The site on the Ada DNA repair metal-binding domain-containing protein from an unclassified Pelagibacterium posed a mixed chemical problem. A binder had to cover aliphatic and aromatic side chains and an exposed strand edge, while accommodating both the acidic residues and the arginines around them.

Target sequence: MAEIIDVDHLYASVAARDRAYLGQAYVGVRSTGIFCTMGCPSRTPLKKNCRFFETVEDCVAAGFRACKRCRPEQ

Starting nanobody (VHH): QVQLQESGGGTVQPGGSLKLSCSAAPEIASSLATMGWFRQAPGQEREFVAGIRLRRGNTYYADSVKGRFTISRDNAMNAVYLQMNSVKAEDTAVYYCAASHGLVVTGSEEYWDYWGQGTQVTVSS

Residues are numbered sequentially along each chain, not by an antibody scheme. All structures were computed, and each effect described reflects a prediction about the interface rather than a measurement.

In the starting model, the binder's CDR3 residue L103 lay against target I5, A25, F52, F53 and E54, with H101, V104 and Y111 covering nearby surface. From CDR2, R53 and R55 formed salt bridges with target E54, and R55 also reached target D58. Each mutant was compared with the parent sequence, meaning the best design at that point.

## Mutant 1: R55N, G102I, L103Y

Together, R55N, G102I and L103Y were predicted to weaken binding greatly, and the parent sequence was kept. The mutant had no reliable pose, so any explanation rests on the old contacts. Asparagine could not replace R55's charge beside target E54 and D58. Larger side chains at 102 and 103 may also have crowded target F52 and F53, where L103 had made a backbone hydrogen bond with F52.

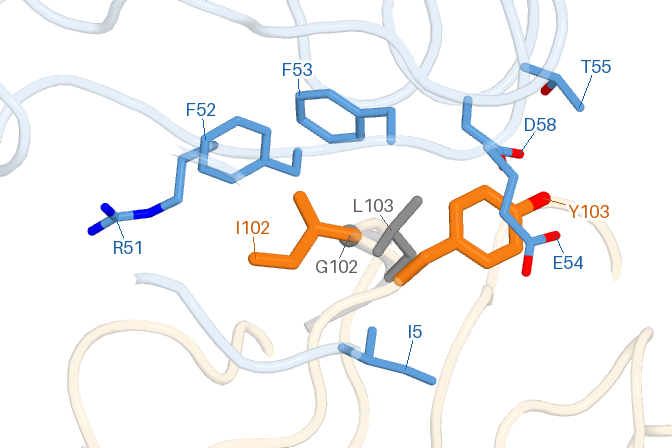
L103Y and G102I are laid onto the parent pose near target I5, F52, F53 and E54, with old side chains gray, new ones orange and target residues blue. In every panel, a dashed line is a polar contact in that particular model; a bond that most other predictions lack is treated as absent in the text.

## Mutant 2: R55D, R56T, Y60F, E110S

The modelled interaction got much weaker with R55D, R56T, Y60F and E110S, which were discarded. No dependable complex emerged. Binder R56 and E110 had made little or no contact, and phenylalanine preserved the ring that Y60 had placed against target I5. R55D was therefore the likeliest cause, since it put a negative charge where arginine had paired with target E54 and D58.

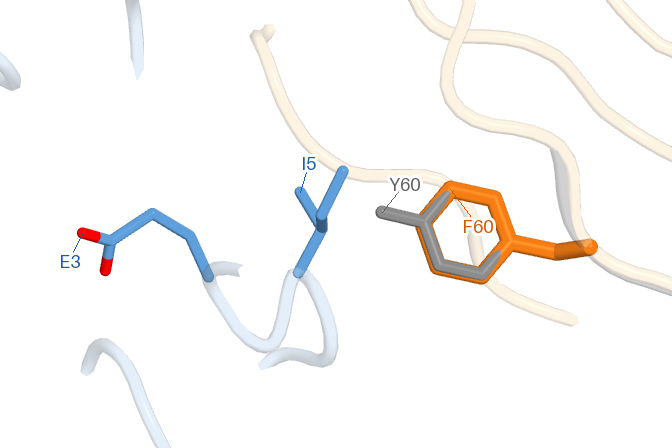
Y60F is superimposed on the parent pose beside target E3 and I5.

## Mutant 3: H101Y, L103V, V104L, Y111K

The CDR3 changes H101Y, L103V, V104L and Y111K were expected to hurt binding severely and were dropped. The original residues had covered much of the target's nonpolar surface, including I5, V7, F52, F53 and A62. Reshaping them all at once plausibly spoiled the fit, although the mutant's placement was too uncertain to show how.

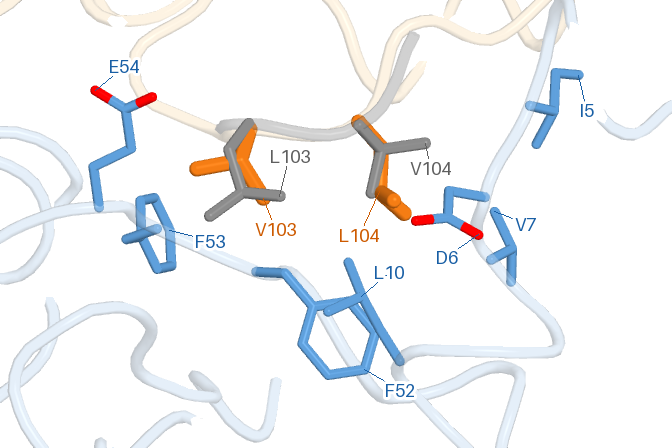
L103V and V104L are shown with target I5, V7, L10, F52 and F53.

## Mutant 4: R53N, R55K, H101D, E110R

With R53N, R55K, H101D and E110R, the modelled interface deteriorated sharply, leaving the parent sequence in place. There was no trustworthy pose, but electrostatics offered possible reasons. R53N removed a positive partner of target E54, H101D brought an acid toward target F53 and D58, and E110R put a positive charge near target R51.

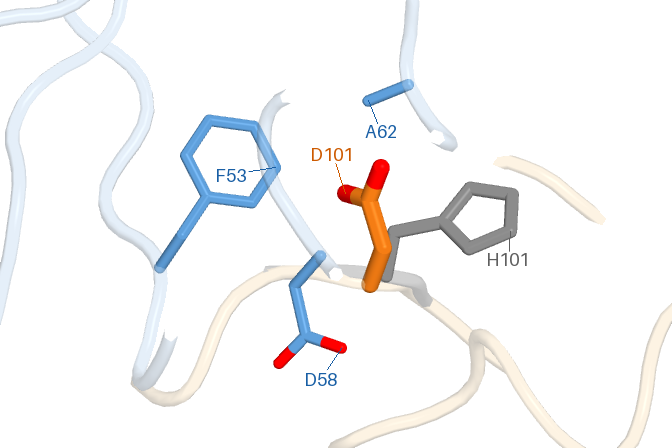
H101D is overlaid on the parent pose among target F53, D58 and A62.

## Mutant 5: V104S

V104S left predicted binding about the same and was not adopted. Valine had rested against target V7 and F52, whereas serine only grazed I5. Elsewhere, binder L103 lost target A25, but V105 gained packing on target I5, and S100 and D113 gained polar contacts with target R51. These gains may have offset the lost nonpolar contact.

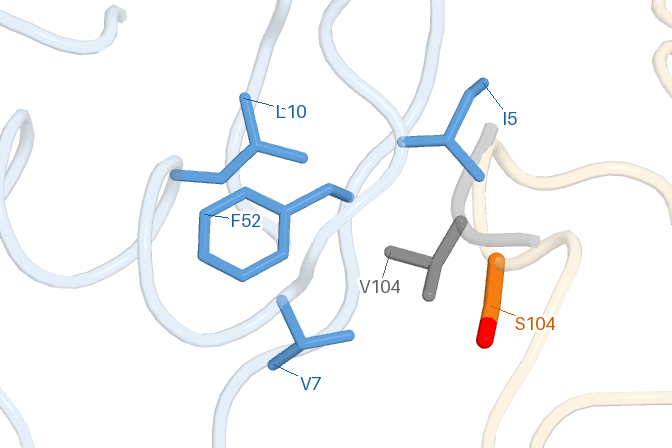
V104S is shown beside target I5, V7, L10 and F52.

## Mutant 6: Y111S

Y111S was predicted to strengthen binding, and this mutant became the parent sequence. Tyrosine had lain against target V7 and R51, while serine hydrogen-bonded to target R30 and made a backbone hydrogen bond with R51. The pose shifted, bringing binder S100 to target R51 and H101 against target D58 and A61, at the cost of some packing on I5, V7 and A25. A small polar residue apparently suited the target's arginines better than a bulky ring did.

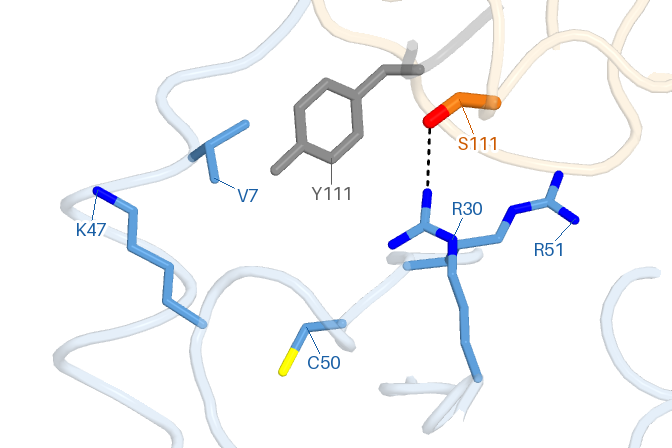
Y111S appears with target V7, R30 and R51.

## Mutant 7: H101L, S111D, D113W

Combining H101L, S111D and D113W was predicted to impair binding greatly, so none was retained. Tryptophan traded D113's salt bridge with target R51 for packing on target F53, and L101 also met F53 while leaving target D58. In the shifted pose, D111 merely brushed target V7, and the hydrogen bonds from binder positions 100 and 111 disappeared. The added nonpolar contact seemed a poor substitute for the polar network around target R30 and R51.

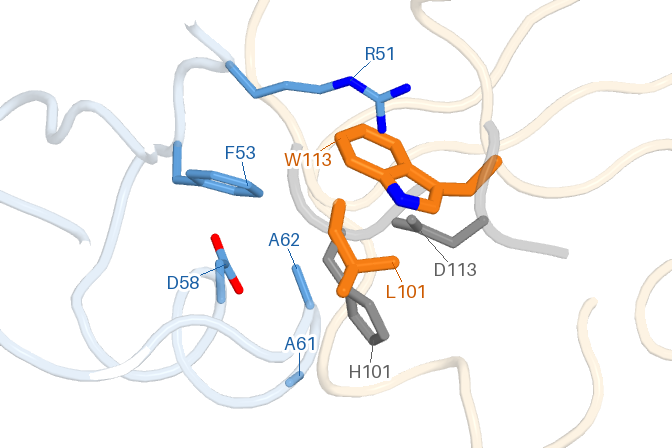
H101L and D113W are shown against target R51, F53, D58, A61 and A62.

## Mutant 8: L32I, N58Y, S111D

The modelled interaction got stronger with L32I, N58Y and S111D, all of which were carried forward. D111 kept the backbone hydrogen bond with target R51, packed against it and formed salt bridges with both R30 and R51. Binder E110 also paired with R30. Y58 took over from Y60 against target I4, while position 32 stayed out of contact.

Charge pairing was the most plausible source of the gain, though it was not isolated. The same aspartate had made no salt bridges in mutant 7, suggesting that its value depended on the surrounding loop.

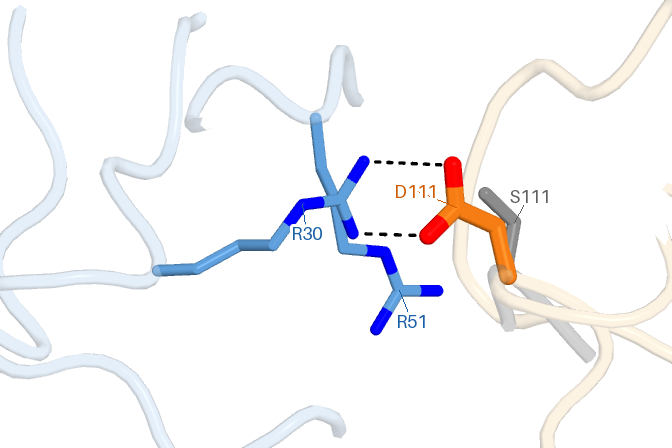
S111D is shown with target R30 and R51.

## Mutant 9: R55Y, Y58M, G102A, V105G

R55Y, Y58M, G102A and V105G were expected to hurt binding badly and were set aside. Tyrosine lost R55's salt bridges with target E54 and D58, and M58 left target I4, which binder Y60 then contacted. A102 gained packing on target F53, and position 105 remained marginal. Binder D111 also lost its salt bridge with target R51, so weaker charge pairing in both loops probably outweighed the new packing.

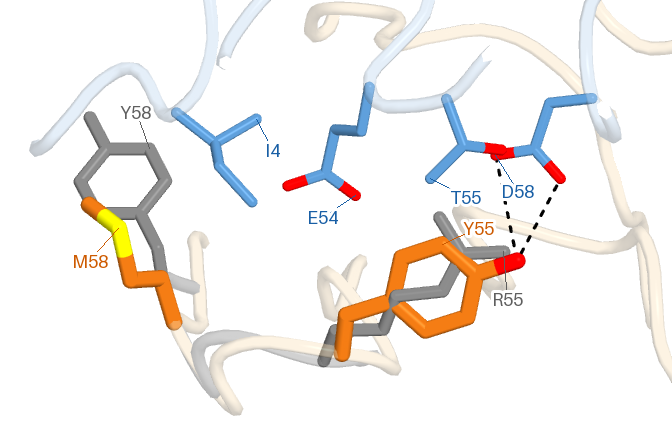
R55Y and Y58M appear near target I4, E54, T55 and D58.

## Mutant 10: S30D, S100G, E110I

The modelled interface deteriorated with S30D, S100G and E110I, and the parent sequence stood. I110 still lay against target R30 and made a backbone hydrogen bond to it, but the salt bridge was gone. Target R51 lost both its hydrogen bond from S100 and its salt bridge from D111, while binder position 30 lost a glancing contact with target D58. New CDR2 contacts, including one between R56 and target E54, apparently did not compensate.

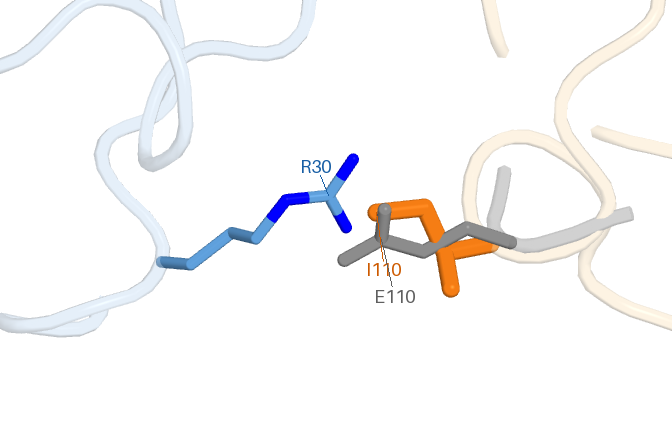
E110I is shown beside target R30.

## Mutant 11: S31G, R55G, Y58T, G102T

The set S31G, R55G, Y58T and G102T was predicted to weaken binding drastically and went no further. The mutant could not be placed with confidence. Glycine removed R55's means of pairing with target E54 and D58, and a branched threonine at 102 may have fitted poorly beside the target strand running from R51 to F53.

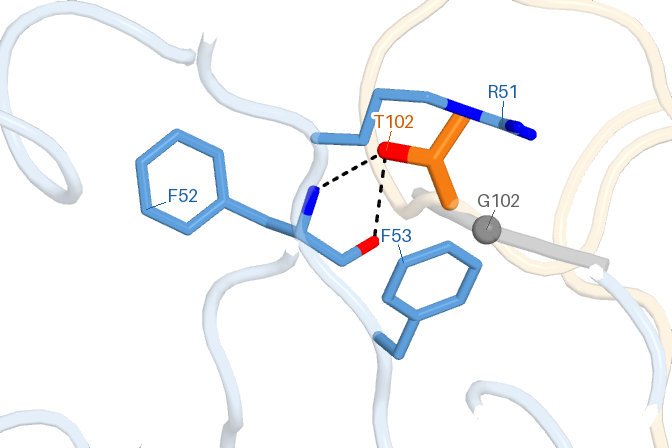
G102T appears alongside target R51, F52 and F53.

## Mutant 12: Y58N, Y60R, G107D, S108G

Y58N, Y60R, G107D and S108G were predicted to improve binding and entered the parent sequence. The restored N58 exchanged tyrosine's packing on target I4 for contact with target E3 and a hydrogen bond to its backbone. Binder V104 also regained target V7. Positions 60, 107 and 108 had no stable target contact before or after, so the contacts could not explain any contribution from them.

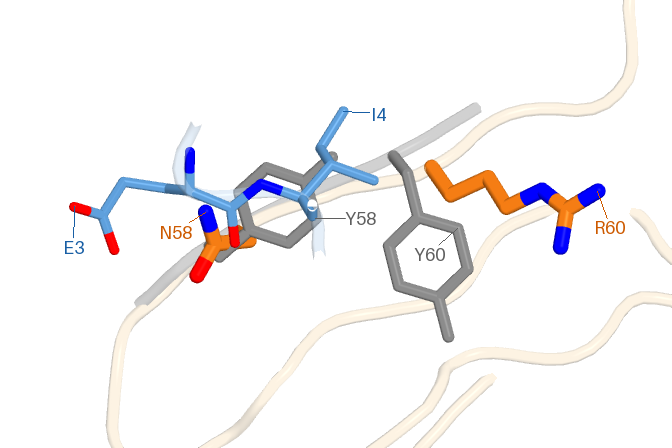
Y58N and Y60R are shown near target E3 and I4.

## Mutant 13: S31N, R53S, S100P

With S31N, R53S and S100P, the modelled interaction got far weaker, and the changes were rejected. No credible pose remained. In the parent sequence, S31 had rested on target E57, R53 had paired with target E54, and S100 had hydrogen-bonded to target R51. The replacements could not make the latter two side-chain interactions, and proline may also have distorted CDR3.

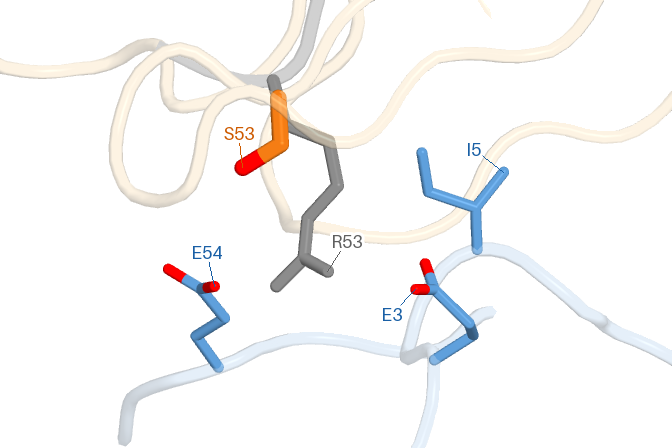
R53S is shown with target E3, I5 and E54.

## Mutant 14: R53F

On its own, R53F was predicted to impair binding and was not kept. The salt bridge with target E54 vanished, and the new ring only skimmed target I4. Binder L103 also lost its packing on target F53, while V105 replaced V104 against target V7. This single change supported the inference that binder position 53 benefited from a positive charge.

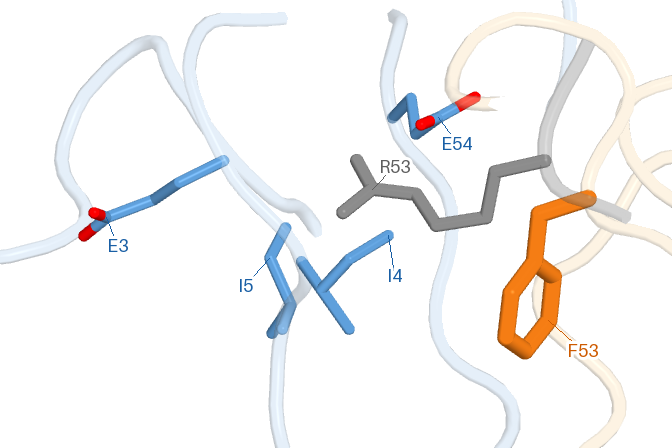
R53F appears beside target E3, I4, I5 and E54.

## Mutant 15: R60Y, T106D, G108S

R60Y, T106D and G108S were expected to hurt binding, so the parent sequence was retained. Unlike arginine, Y60 packed against target E3 and I4 and hydrogen-bonded to the I4 backbone. D106 scarcely reached target A2, S108 made no stable contact, and V105 gained target I5 and V7 as V104 lost V7. These contacts did not explain the decline, though an added acid near target E3 may have been unfavorable.

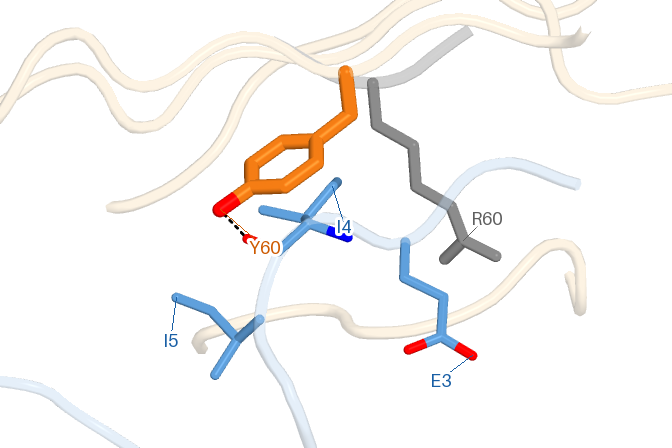
R60Y is shown with target E3, I4 and I5.

## Mutant 16: S100A

The modelled interaction was essentially unchanged by S100A, and serine stayed. Alanine gave up the hydrogen bond to target R51 and remained only in light contact. That bond seemed dispensable, perhaps because binder D111 and D113 already engaged the same arginine.

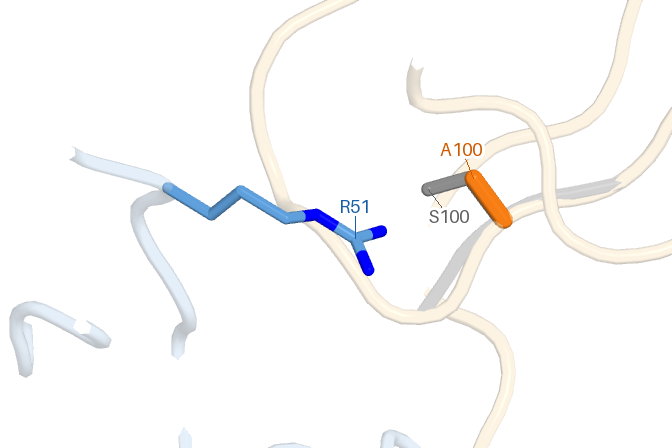
S100A appears next to target R51.

## What the predictions favored

The best design was mutant 12, which was predicted to bind far more strongly than the starting nanobody. Its net changes were L32I, Y60R, G107D, S108G and Y111D, and its interface was modelled with confidence.

Final sequence: QVQLQESGGGTVQPGGSLKLSCSAAPEIASSIATMGWFRQAPGQEREFVAGIRLRRGNTRYADSVKGRFTISRDNAMNAVYLQMNSVKAEDTAVYYCAASHGLVVTDGEEDWDYWGQGTQVTVSS

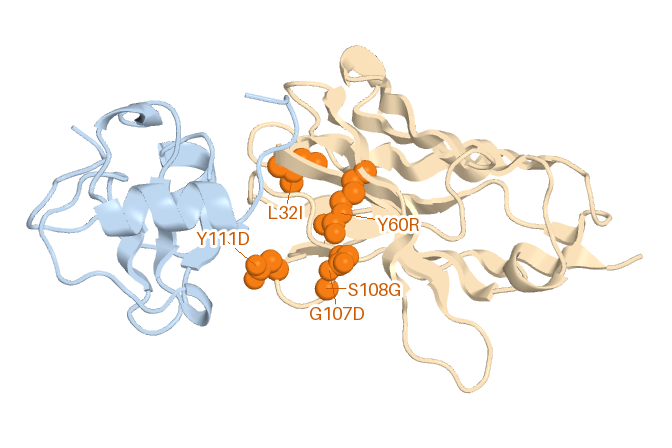
The final complex is shown with the target pale blue, the binder pale orange and side chains that differ from the start as orange spheres.

The predictions favored a nonpolar center with matching charges on either side. At the center, binder L103 lay against target I5, L10, F52, F53 and E54 and paired with the F52 backbone. H101 covered target F53, D58, A61 and A62, and V104 met target V7. Every mutant that altered H101, G102 or L103 fared much worse, always with other changes present, so keeping all three was the cautious choice.

The target's acidic side favored arginines at binder positions 53 and 55, facing E54 and D58, supported by binder R56 and N58 at target E3 and binder S30 and S31 at target E57. Target R30 and R51 favored acids at binder positions 110, 111 and 113, and even serine outperformed tyrosine at 111. Positions 100 and 104 each tolerated a smaller side chain in the background tested.

The predictions argued against removing or reversing these paired charges, adding bulk at 102 or 103, or trading salt bridges for extra nonpolar contact.